# Reshaping a minibinder for a Rhizobium DUF5071 protein

A tryptophan sits on a helical face of the DUF5071 domain-containing protein from Rhizobium leguminosarum, with leucines nearby and charged residues around them. What should a binder offer such a surface?

The target sequence: MSELIDRLASEWGAEGFFHDMRKMSFSTNNAVRFLDLVESIDVSILSEREKKDAVLALWDQPFLALAYSDRCVEAGADFHEVQKWMVEISRVVRRKIEELLDAAPDREISSGVVSPNGSKMRLPGDKFDLDAVAQLAAADFPAIVPFLDDLVAWVADGNWPVARPVADLLVSIGADAVPALRQVLQGSDAIHQHFVLLLVGSRLSPDVAAALLGDLERLAGSPTPDQVREGVSELAEIILQKLDD

The starting binder, 74 residues long: DREFREFAERFLRSFRERVRDFRRDNRRDPSFRRDLQRFFPLFYDLFVRIIGRLFPNVSSREIREAFRWLARQL

Predicted starting complex, target first:
């Protein structure tokens, strides 16, 4: 295992960026050091095995940083500073992963997998990946159809930077987004349901919202305790009232 | 393929260690538990995409099935 992997792992050890975040402490100096470490990865000198190891070491770091960053803010870290660095970490790590993957063969043409990058489109890699959402929003509608079921996951928390842009996209798509929305509403995640109704469902045209009528009636009339606690039944009732008007 | 299976197992082991640490760190905060439950499908989809690019001869369906099988073992 290369010195690179050991240096990445050291950010989880004492004085490391992730170690501090696990203690609810956000350090700008450590964020800069971590970004410099990732940017220093020279893909051109890595073997195929070393590239795979580097991807393994990097792929989950923006997501985990994000999960701990919310706790840092709750413990007193400045929200805007934390968000700024989380967006930058997501951008830098994603770019490096793409460099590592571009040096390996891309299998979209050999496996029947439709390339999400046919026009440089891709799903967001984490909650800070605004560039991916912007590319999807700029695309012609038929090209984004394969992404719809996965996109709705990014509305799971309204505080995520990607949540509002994804919600705007889903509203603009309208009726073709309905199956993805229904999947969430028929599931068990009341917080996700809350934000789907708040950010998307309440903004749909009456004709499109009418396709969700059965789900809305169930959520309003027979909610689970979690759905009551998270305001899902109340949002469903509000949307139903608007449809009657 | 042995190389694919070994990589998938390393991936899931690393993920499980991070999830275990996250749970330990936030045991008393149920919002973190819900955040983890929301993030698992996104990790899953990202895993499928990354592995598909690293192992071009393995179909996306085969990768998804392998991940689900491995996750049940964890």
């Amino acid at each position: 295992m290369s010195e690179l992997i050991d240096r990445l792992a050291s950010e989880w050890g004492a004085e490391g960026f992730f170690h501090d975040m696990r203690k609810m402490s956000f350090s700008t100096n450590n964020a800069v050091r971590f970004l410099d470490l990732v940017e220093s990865i020279d893909v051109s000198i890595l073997s195929e095995r070393e590239k795979k190891d580097a991807v393994l070491a990097l792929w989950d770091q923006p997501f985990l940083a994000l999960a701990y960053s919310d706790r840092c803010v709750e413990a007193g870290a400045d929200f805007h500073e934390v968000q700024k660095w989380m967006v930058e970490i997501s951008r830098v790590v994603r770019r490096k992963i793409e460099e590592l993957l571009d040096a390996a063969p891309d299998r979209e043409i050999s496996s029947g997998v439709v390339s999400p990058n046919g026009s440089k489109m891709r799903l967001p890699g984490d909650k800070f990946d605004l560039d991916a959402v912007a590319q999807l929003a700029a695309a012609d509608f038929p090209a984004i159809v394969p992404f719809l079921d996965d996109l709705v996951a990014w509305v799971a928390d309204g505080n995520w930077p990607v949540a509002r842009p994804v919600a705007d996209l889903l509203v603009s798509i309208g009726a073709d987004a309905v199956p993805a929305l229904r999947q969430v509403l028929q599931g068990s995640d009341a917080i996700h349901q809350h934000f789907v109704l708040l950010l998307v469902g309440s903004r749909l045209s009456p004709d499109v919202a009418a396709a969700l009528l059965g789900d809305l009636e169930r959520l309003a009339g027979s909610p689970t305790p979690d759905q009551v606690r998270e305001g899902v039944s109340e949002l469903a009732e509000i949307i139903l009232q608007k449809l009657d008007d | 393929d042995r190389e694919f299976r070994e990589f998938a197992e390393r991936f899931l082991r690393s993920f499980r260690e991070r999830v275990r640490d996250f749970r330990r760190d936030n045991r008393r905060d149920p919002s973190f538990r819900r955040d983890l439950q929301r993030f698992f499908p996104l990790f899953y989809d990202l895993f499928v995409r990354i592995i598909g690019r690293l192992f071009p001869n393995v179909s996306s369906r085969e990768i998804r099935e392998a991940f689900r099988w491995l996750a049940r073992q964890l």

All structures and outcomes described here come from computation, not measurement. Mutations are always in the binder, target residues are labelled as such, and the starting design is the current lead until a candidate outranks it.

## Arg10Ser, Arg18Leu and Asp29Tyr

In helix 1, Arg10 pairs with target Asp53 and Arg18 rests against target Trp12 and Leu64, while loop residue Asp29 pairs with target Arg71. What happens when all three lose their charge?

Predicted affinity decreases. No reliable pose emerges, so lost salt bridges are only a plausible cause, and no single mutation can be blamed.

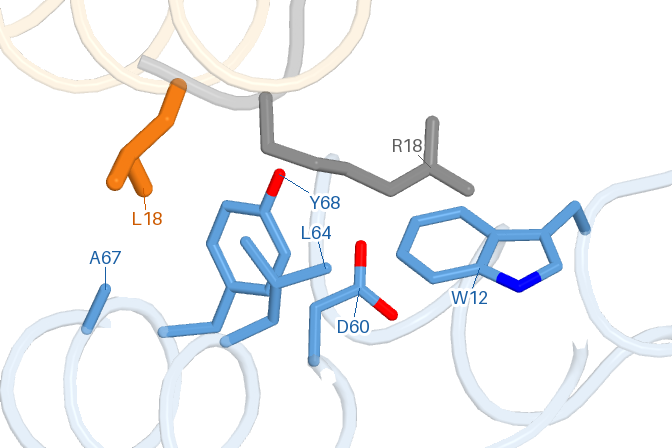
Arg18Leu, with the old side chain gray, the new one orange and target residues, including Trp12, Asp60 and Leu64, blue. Dashes in these pictures mark polar contacts in a single prediction; the discussion ignores those that don't recur across predictions.

## Arg34Tyr

Arg34, in helix 2, leans on target Ile191. How does an aromatic ring fare here?

The mutation is predicted to be neutral and is not kept. The pose shifts, with Tyr34 meeting target Ala67 and binder Arg33 pairing with target Glu230. These gains may offset the lost bridge from binder Asp21 to target Arg22.

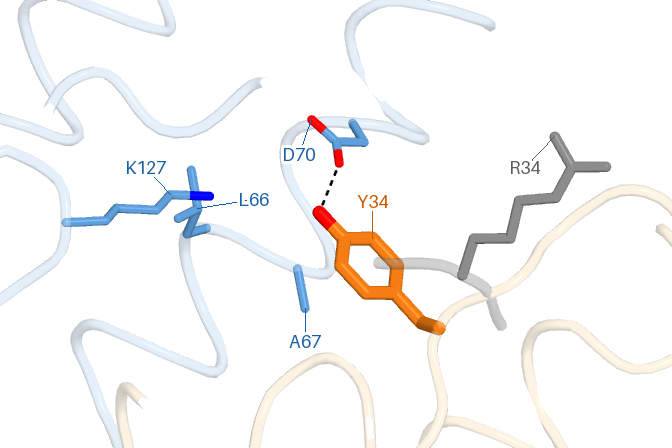
Arg34Tyr near target Leu66, Ala67 and Asp70, with the old binder laid onto the new pose.

## Asp25Gly, Phe39Met and Leu46Gln

Asp25 in helix 1 bonds with target Arg22 and Tyr68. In helix 2, Phe39 contacts target Phe63, Leu66 and Trp160, and Leu46 grazes target Trp59. What does replacing all three do?

The candidate ranks about the same, so the current lead stays. Gly25 gives up the polar bonds, but Met39 lies among target Leu66, Asp126, Trp154 and Trp160, and Gln46 reaches target Gly125, perhaps in compensation.

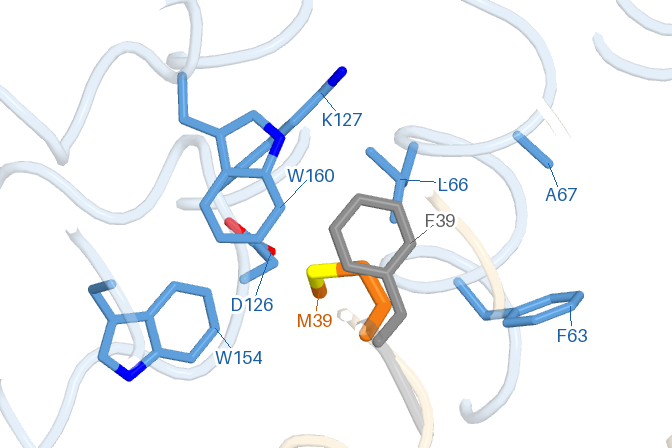
Phe39Met among target Phe63, Leu66, Trp154 and Trp160.

## Arg53Lys and Val58Ile

Arg53, late in helix 2, bridges to target Glu98, Asp102 and Asp106, and loop residue Val58 has a backbone hydrogen bond with target Arg107. Do conservative swaps register?

Predicted affinity is essentially unchanged, and neither is kept. Lys53 still touches target Leu101, but the bridges and hydrogen bond disappear, suggesting that they contribute little overall.

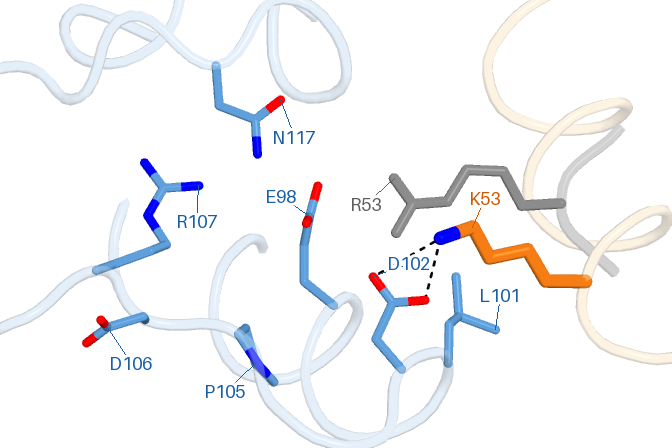
Arg53Lys beside target Glu98, Leu101, Asp102 and Asp106.

## Asn26Asp

Asn26, in helix 1, hydrogen bonds to target Arg71. What comes of placing a negative charge opposite that arginine?

The effect is predicted to be neutral, and Asn26 stays. The pose moves and Asp26 only brushes target Arg71: opposite charges do not guarantee a salt bridge.

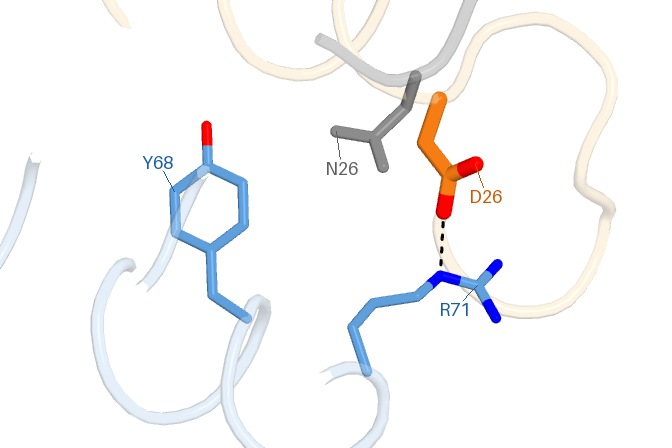
Asn26Asp next to target Tyr68 and Arg71.

## Leu46Ala and Asn57Arg

Leu46 only skims target Trp59, as loop residue Asn57 does target Arg107. Does changing such marginal residues matter?

This candidate is a better predicted binder and becomes the current lead. Neither new residue holds a steady contact with the target, so the contacts leave the gain unexplained.

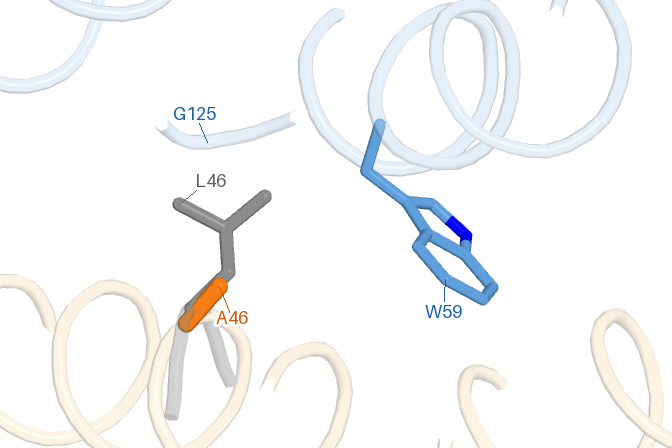
Leu46Ala near target Trp59 and Gly125.

## Ser14Lys and Arg53Trp

Ser14, in helix 1, just reaches target Trp59 and Asp60, while Arg53 pairs with target Glu98 and Asp102. How are bulkier replacements received?

The pair is predicted to be deleterious and is dropped. The pose is too uncertain to read. Since lysine at 53 loses the bridges without evident cost, the tryptophan's bulk or the lysine at 14 seems a likelier cause.

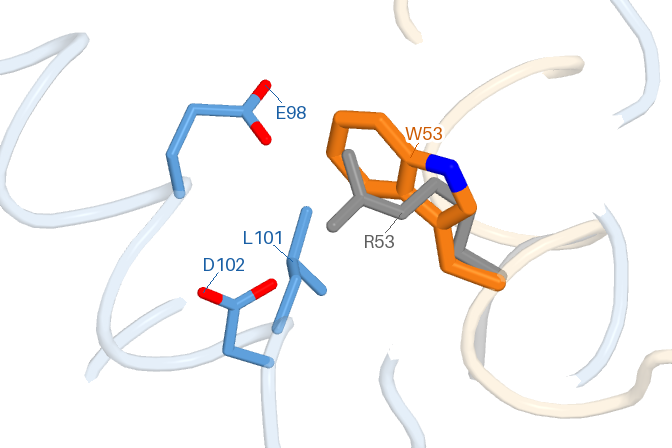
Arg53Trp by target Glu98, Leu101 and Asp102, with the variant laid onto the earlier design's pose.

## Arg18Asn, Asp29Glu and Phe55Tyr

Arg18 now bridges to target Asp60 besides touching target Trp12 and Leu64. In the loops, Asp29 pairs with target Arg71 and Phe55 lies against target Lys52. Which way do these mutations move the ranking?

The candidate ranks worse and is set aside, with no trustworthy pose. Like the first candidate, it alters Arg18 and Asp29, hinting that at least one matters.

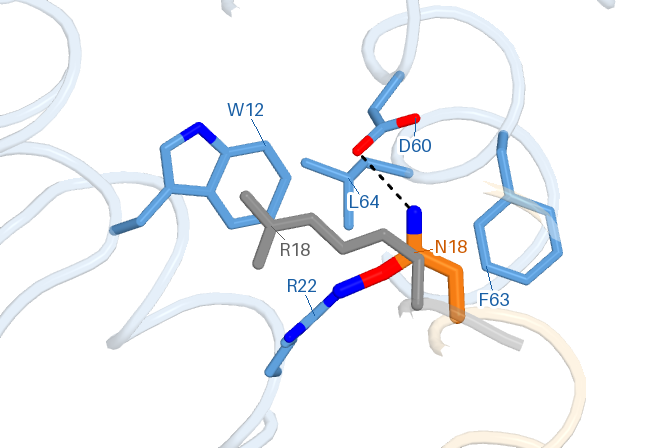
Arg18Asn among target Trp12, Asp60 and Leu64.

## Ser14Gln

Ser14 still sits at the edge of contact with target Trp59 and Asp60. What about a longer, uncharged polar side chain?

Predicted affinity increases, and Gln14 joins the current lead. In a shifted pose, it hydrogen bonds to target Asp60 and the backbone of target Leu56. Glutamine probably spans a gap that serine is too short to cross.

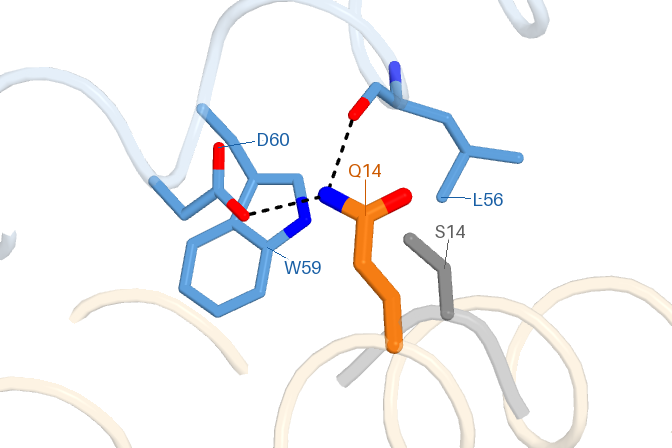
Ser14Gln with target Leu56, Trp59 and Asp60.

## Phe43Met, Phe47Met and Glu65Arg

In helix 2, Phe43 rests on target Trp59, while Phe47 has no lasting target contact, nor does Glu65 in helix 3. What follows from trading two rings for methionines and reversing a charge?

The candidate ranks far better, and all three mutations carry forward. Met43 fits against target Trp59, Asp60, Phe63 and Leu64, Met47 reaches target Trp59, and binder Glu6 gains a bridge to target Arg49. Flexible methionines may follow this largely nonpolar surface better than rigid rings, though no mutation is tested alone.

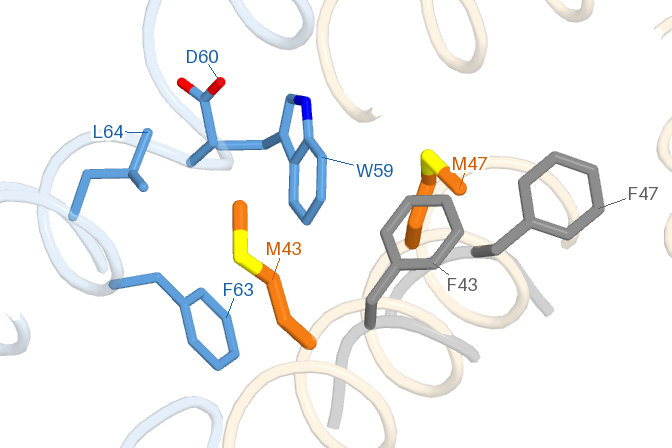
Phe43Met and Phe47Met with target Trp59, Asp60, Phe63 and Leu64.

## Asn26Ala and Arg34Ala

Asn26 hydrogen bonds to target Arg71, and Arg34 now pairs with target Asp157. What if both are trimmed to alanine?

The result is a poorer predicted binder and is not kept. Neither alanine stays in touch with the target, so either lost interaction could be responsible.

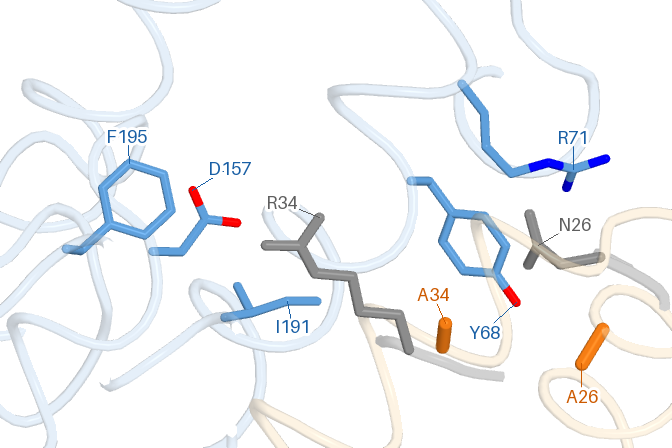
Asn26Ala and Arg34Ala near target Arg71, Asp157 and Ile191.

## Asn26Ala and Leu42Gln

Leu42, in helix 2, nestles against target Trp154 and Trp160. What if it turns polar while Asn26, the partner of target Arg71, becomes alanine?

Predicted affinity decreases sharply, and the current lead stands. Ala26 loses target Arg71, Gln42 retains only target Trp154, and several other helix 1 contacts vanish. Loosening separate patches at once may compound the cost.

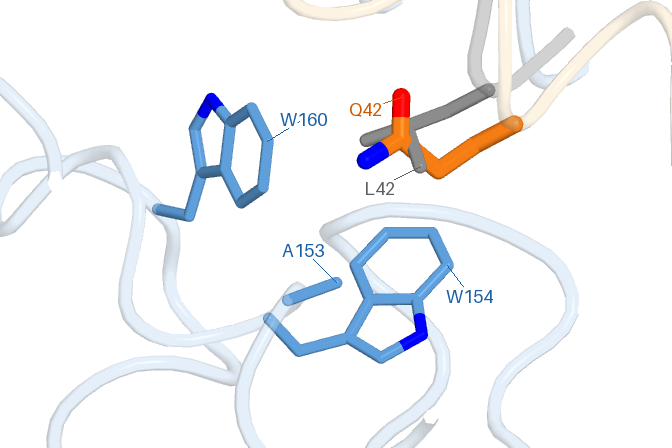
Leu42Gln beside target Ala153, Trp154 and Trp160.

## Phe11Met and Leu42Gln

Phe11, in helix 1, covers target Val55, Leu56 and Trp59. How does methionine do there, when Leu42, next to target Trp154 and Trp160, also becomes glutamine?

This combination ranks worse and is discarded. Met11 no longer reaches target Val55, and Gln42 touches target Phe63 and Trp154. Poorer nonpolar packing at either position could explain it.

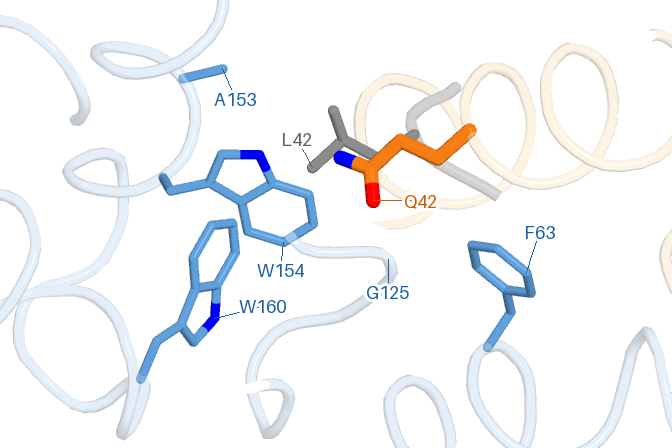
Leu42Gln among target Phe63, Trp154 and Trp160.

## Leu42Gln and Glu62Arg

Glu62, in helix 3, has no regular target partner. What happens if its charge reverses as glutamine replaces the leucine on target Trp154 and Trp160?

The pair is predicted to be neutral and is not adopted. The binder shifts, bringing Gln42 to target Val114, binder Tyr44 to target Pro142 and Ala143, and binder Arg64 to target Asp140. These contacts may make up for those lost.

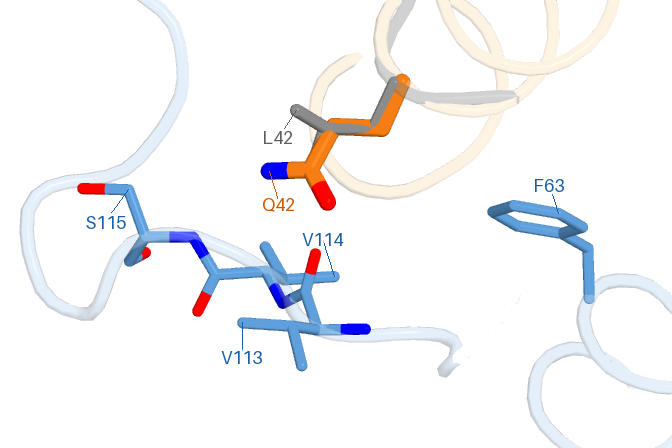
Leu42Gln near target Phe63 and Val114, with the old binder laid onto the new pose.

## Phe11Met

And what if the Phe11 ring, lying over target Val55, Leu56 and Trp59, is the only thing replaced?

Alone, the mutation is predicted to be deleterious, so Phe11 stays. Met11 again misses target Val55, and binder Glu6 and Phe7 lose target Arg49. The broad ring probably helps seat helix 1, and its loss could account for the earlier result with Leu42Gln.

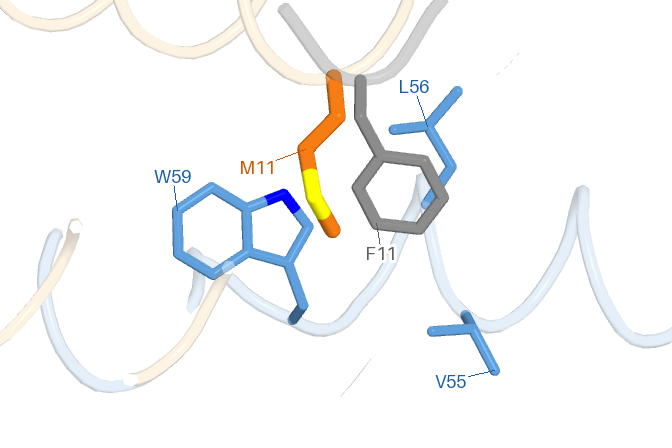
Phe11Met against target Val55, Leu56 and Trp59.

## Pro41Arg and Leu42Gln

Pro41 makes no consistent target contact, unlike its helix 2 neighbour Leu42 on target Trp154 and Trp160. What does changing both bring?

Predicted affinity holds about level, and the current lead remains. Arg41 finds no steady partner, and Gln42 merely grazes target Phe63. Leu42's packing thus appears dispensable in some settings, though the contacts do not show why.

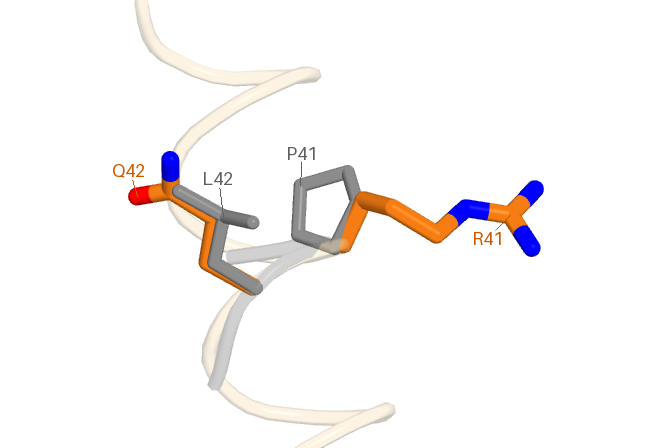
Leu42Gln and Pro41Arg, with the old binder laid onto the new pose and no target residue close enough to draw.

## Arg18Tyr and Phe40Tyr

Arg18 lies along target Trp12 and Leu64 and pairs with target Asp60, while Phe40 in helix 2 also touches target Leu64. How do two tyrosines compare?

They make a poorer predicted binder and are not kept. Tyr18 preserves the packing but not the salt bridge, and Tyr40 loses steady contact. The missing charge fits the other candidates that replace Arg18, although each carries additional mutations.

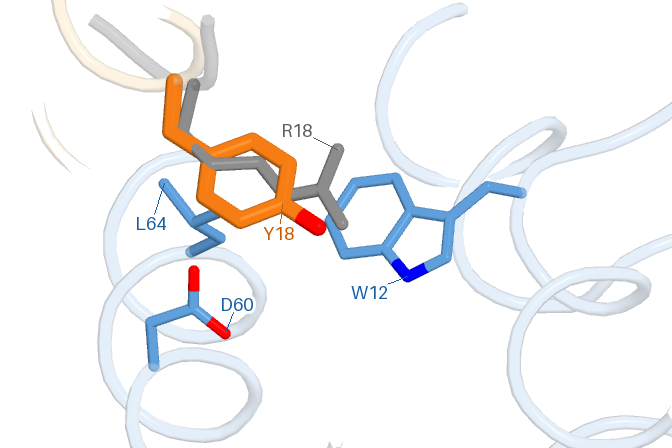
Arg18Tyr with target Trp12, Asp60 and Leu64.

## What this target wants from a binder

The best design carries Ser14Gln, Phe43Met, Leu46Ala, Phe47Met, Asn57Arg and Glu65Arg. It ranks far better than the start, and its interface is predicted with confidence.

Its sequence: DREFREFAERFLRQFRERVRDFRRDNRRDPSFRRDLQRFFPLMYDAMVRIIGRLFPRVSSREIRRAFRWLARQL

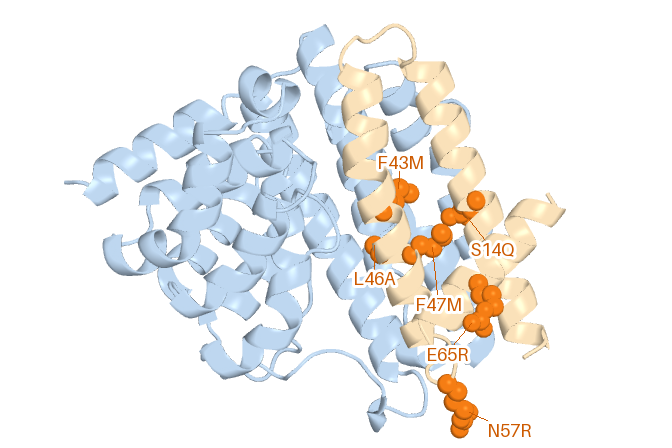
The final complex, with the target pale blue, the binder pale orange and side chains that differ from the start as orange spheres.

The predictions favor a nonpolar core around target Trp59, Phe63 and Leu64, with shapes suited to each position. On the binder, that means phenylalanine rather than methionine at 11, and probably methionines at 43 and 47 with a small alanine at 46, although those three arrive in groups of mutations.

Beside the core, they favor glutamine at 14 to hydrogen bond with target Asp60 and the backbone of target Leu56. Less directly, they support arginine at 18 for target Asp60 and a polar side chain at 26 facing target Arg71. Leucine at 42 on target Trp154 and Trp160 is the safer choice, though its value depends on context, and the salt bridges from 53 seem optional.

The predictions argue against removing the ring at 11, and against the combinations that strip the charge from 18, put alanine at 26 (especially with glutamine at 42), or pair lysine at 14 with tryptophan at 53.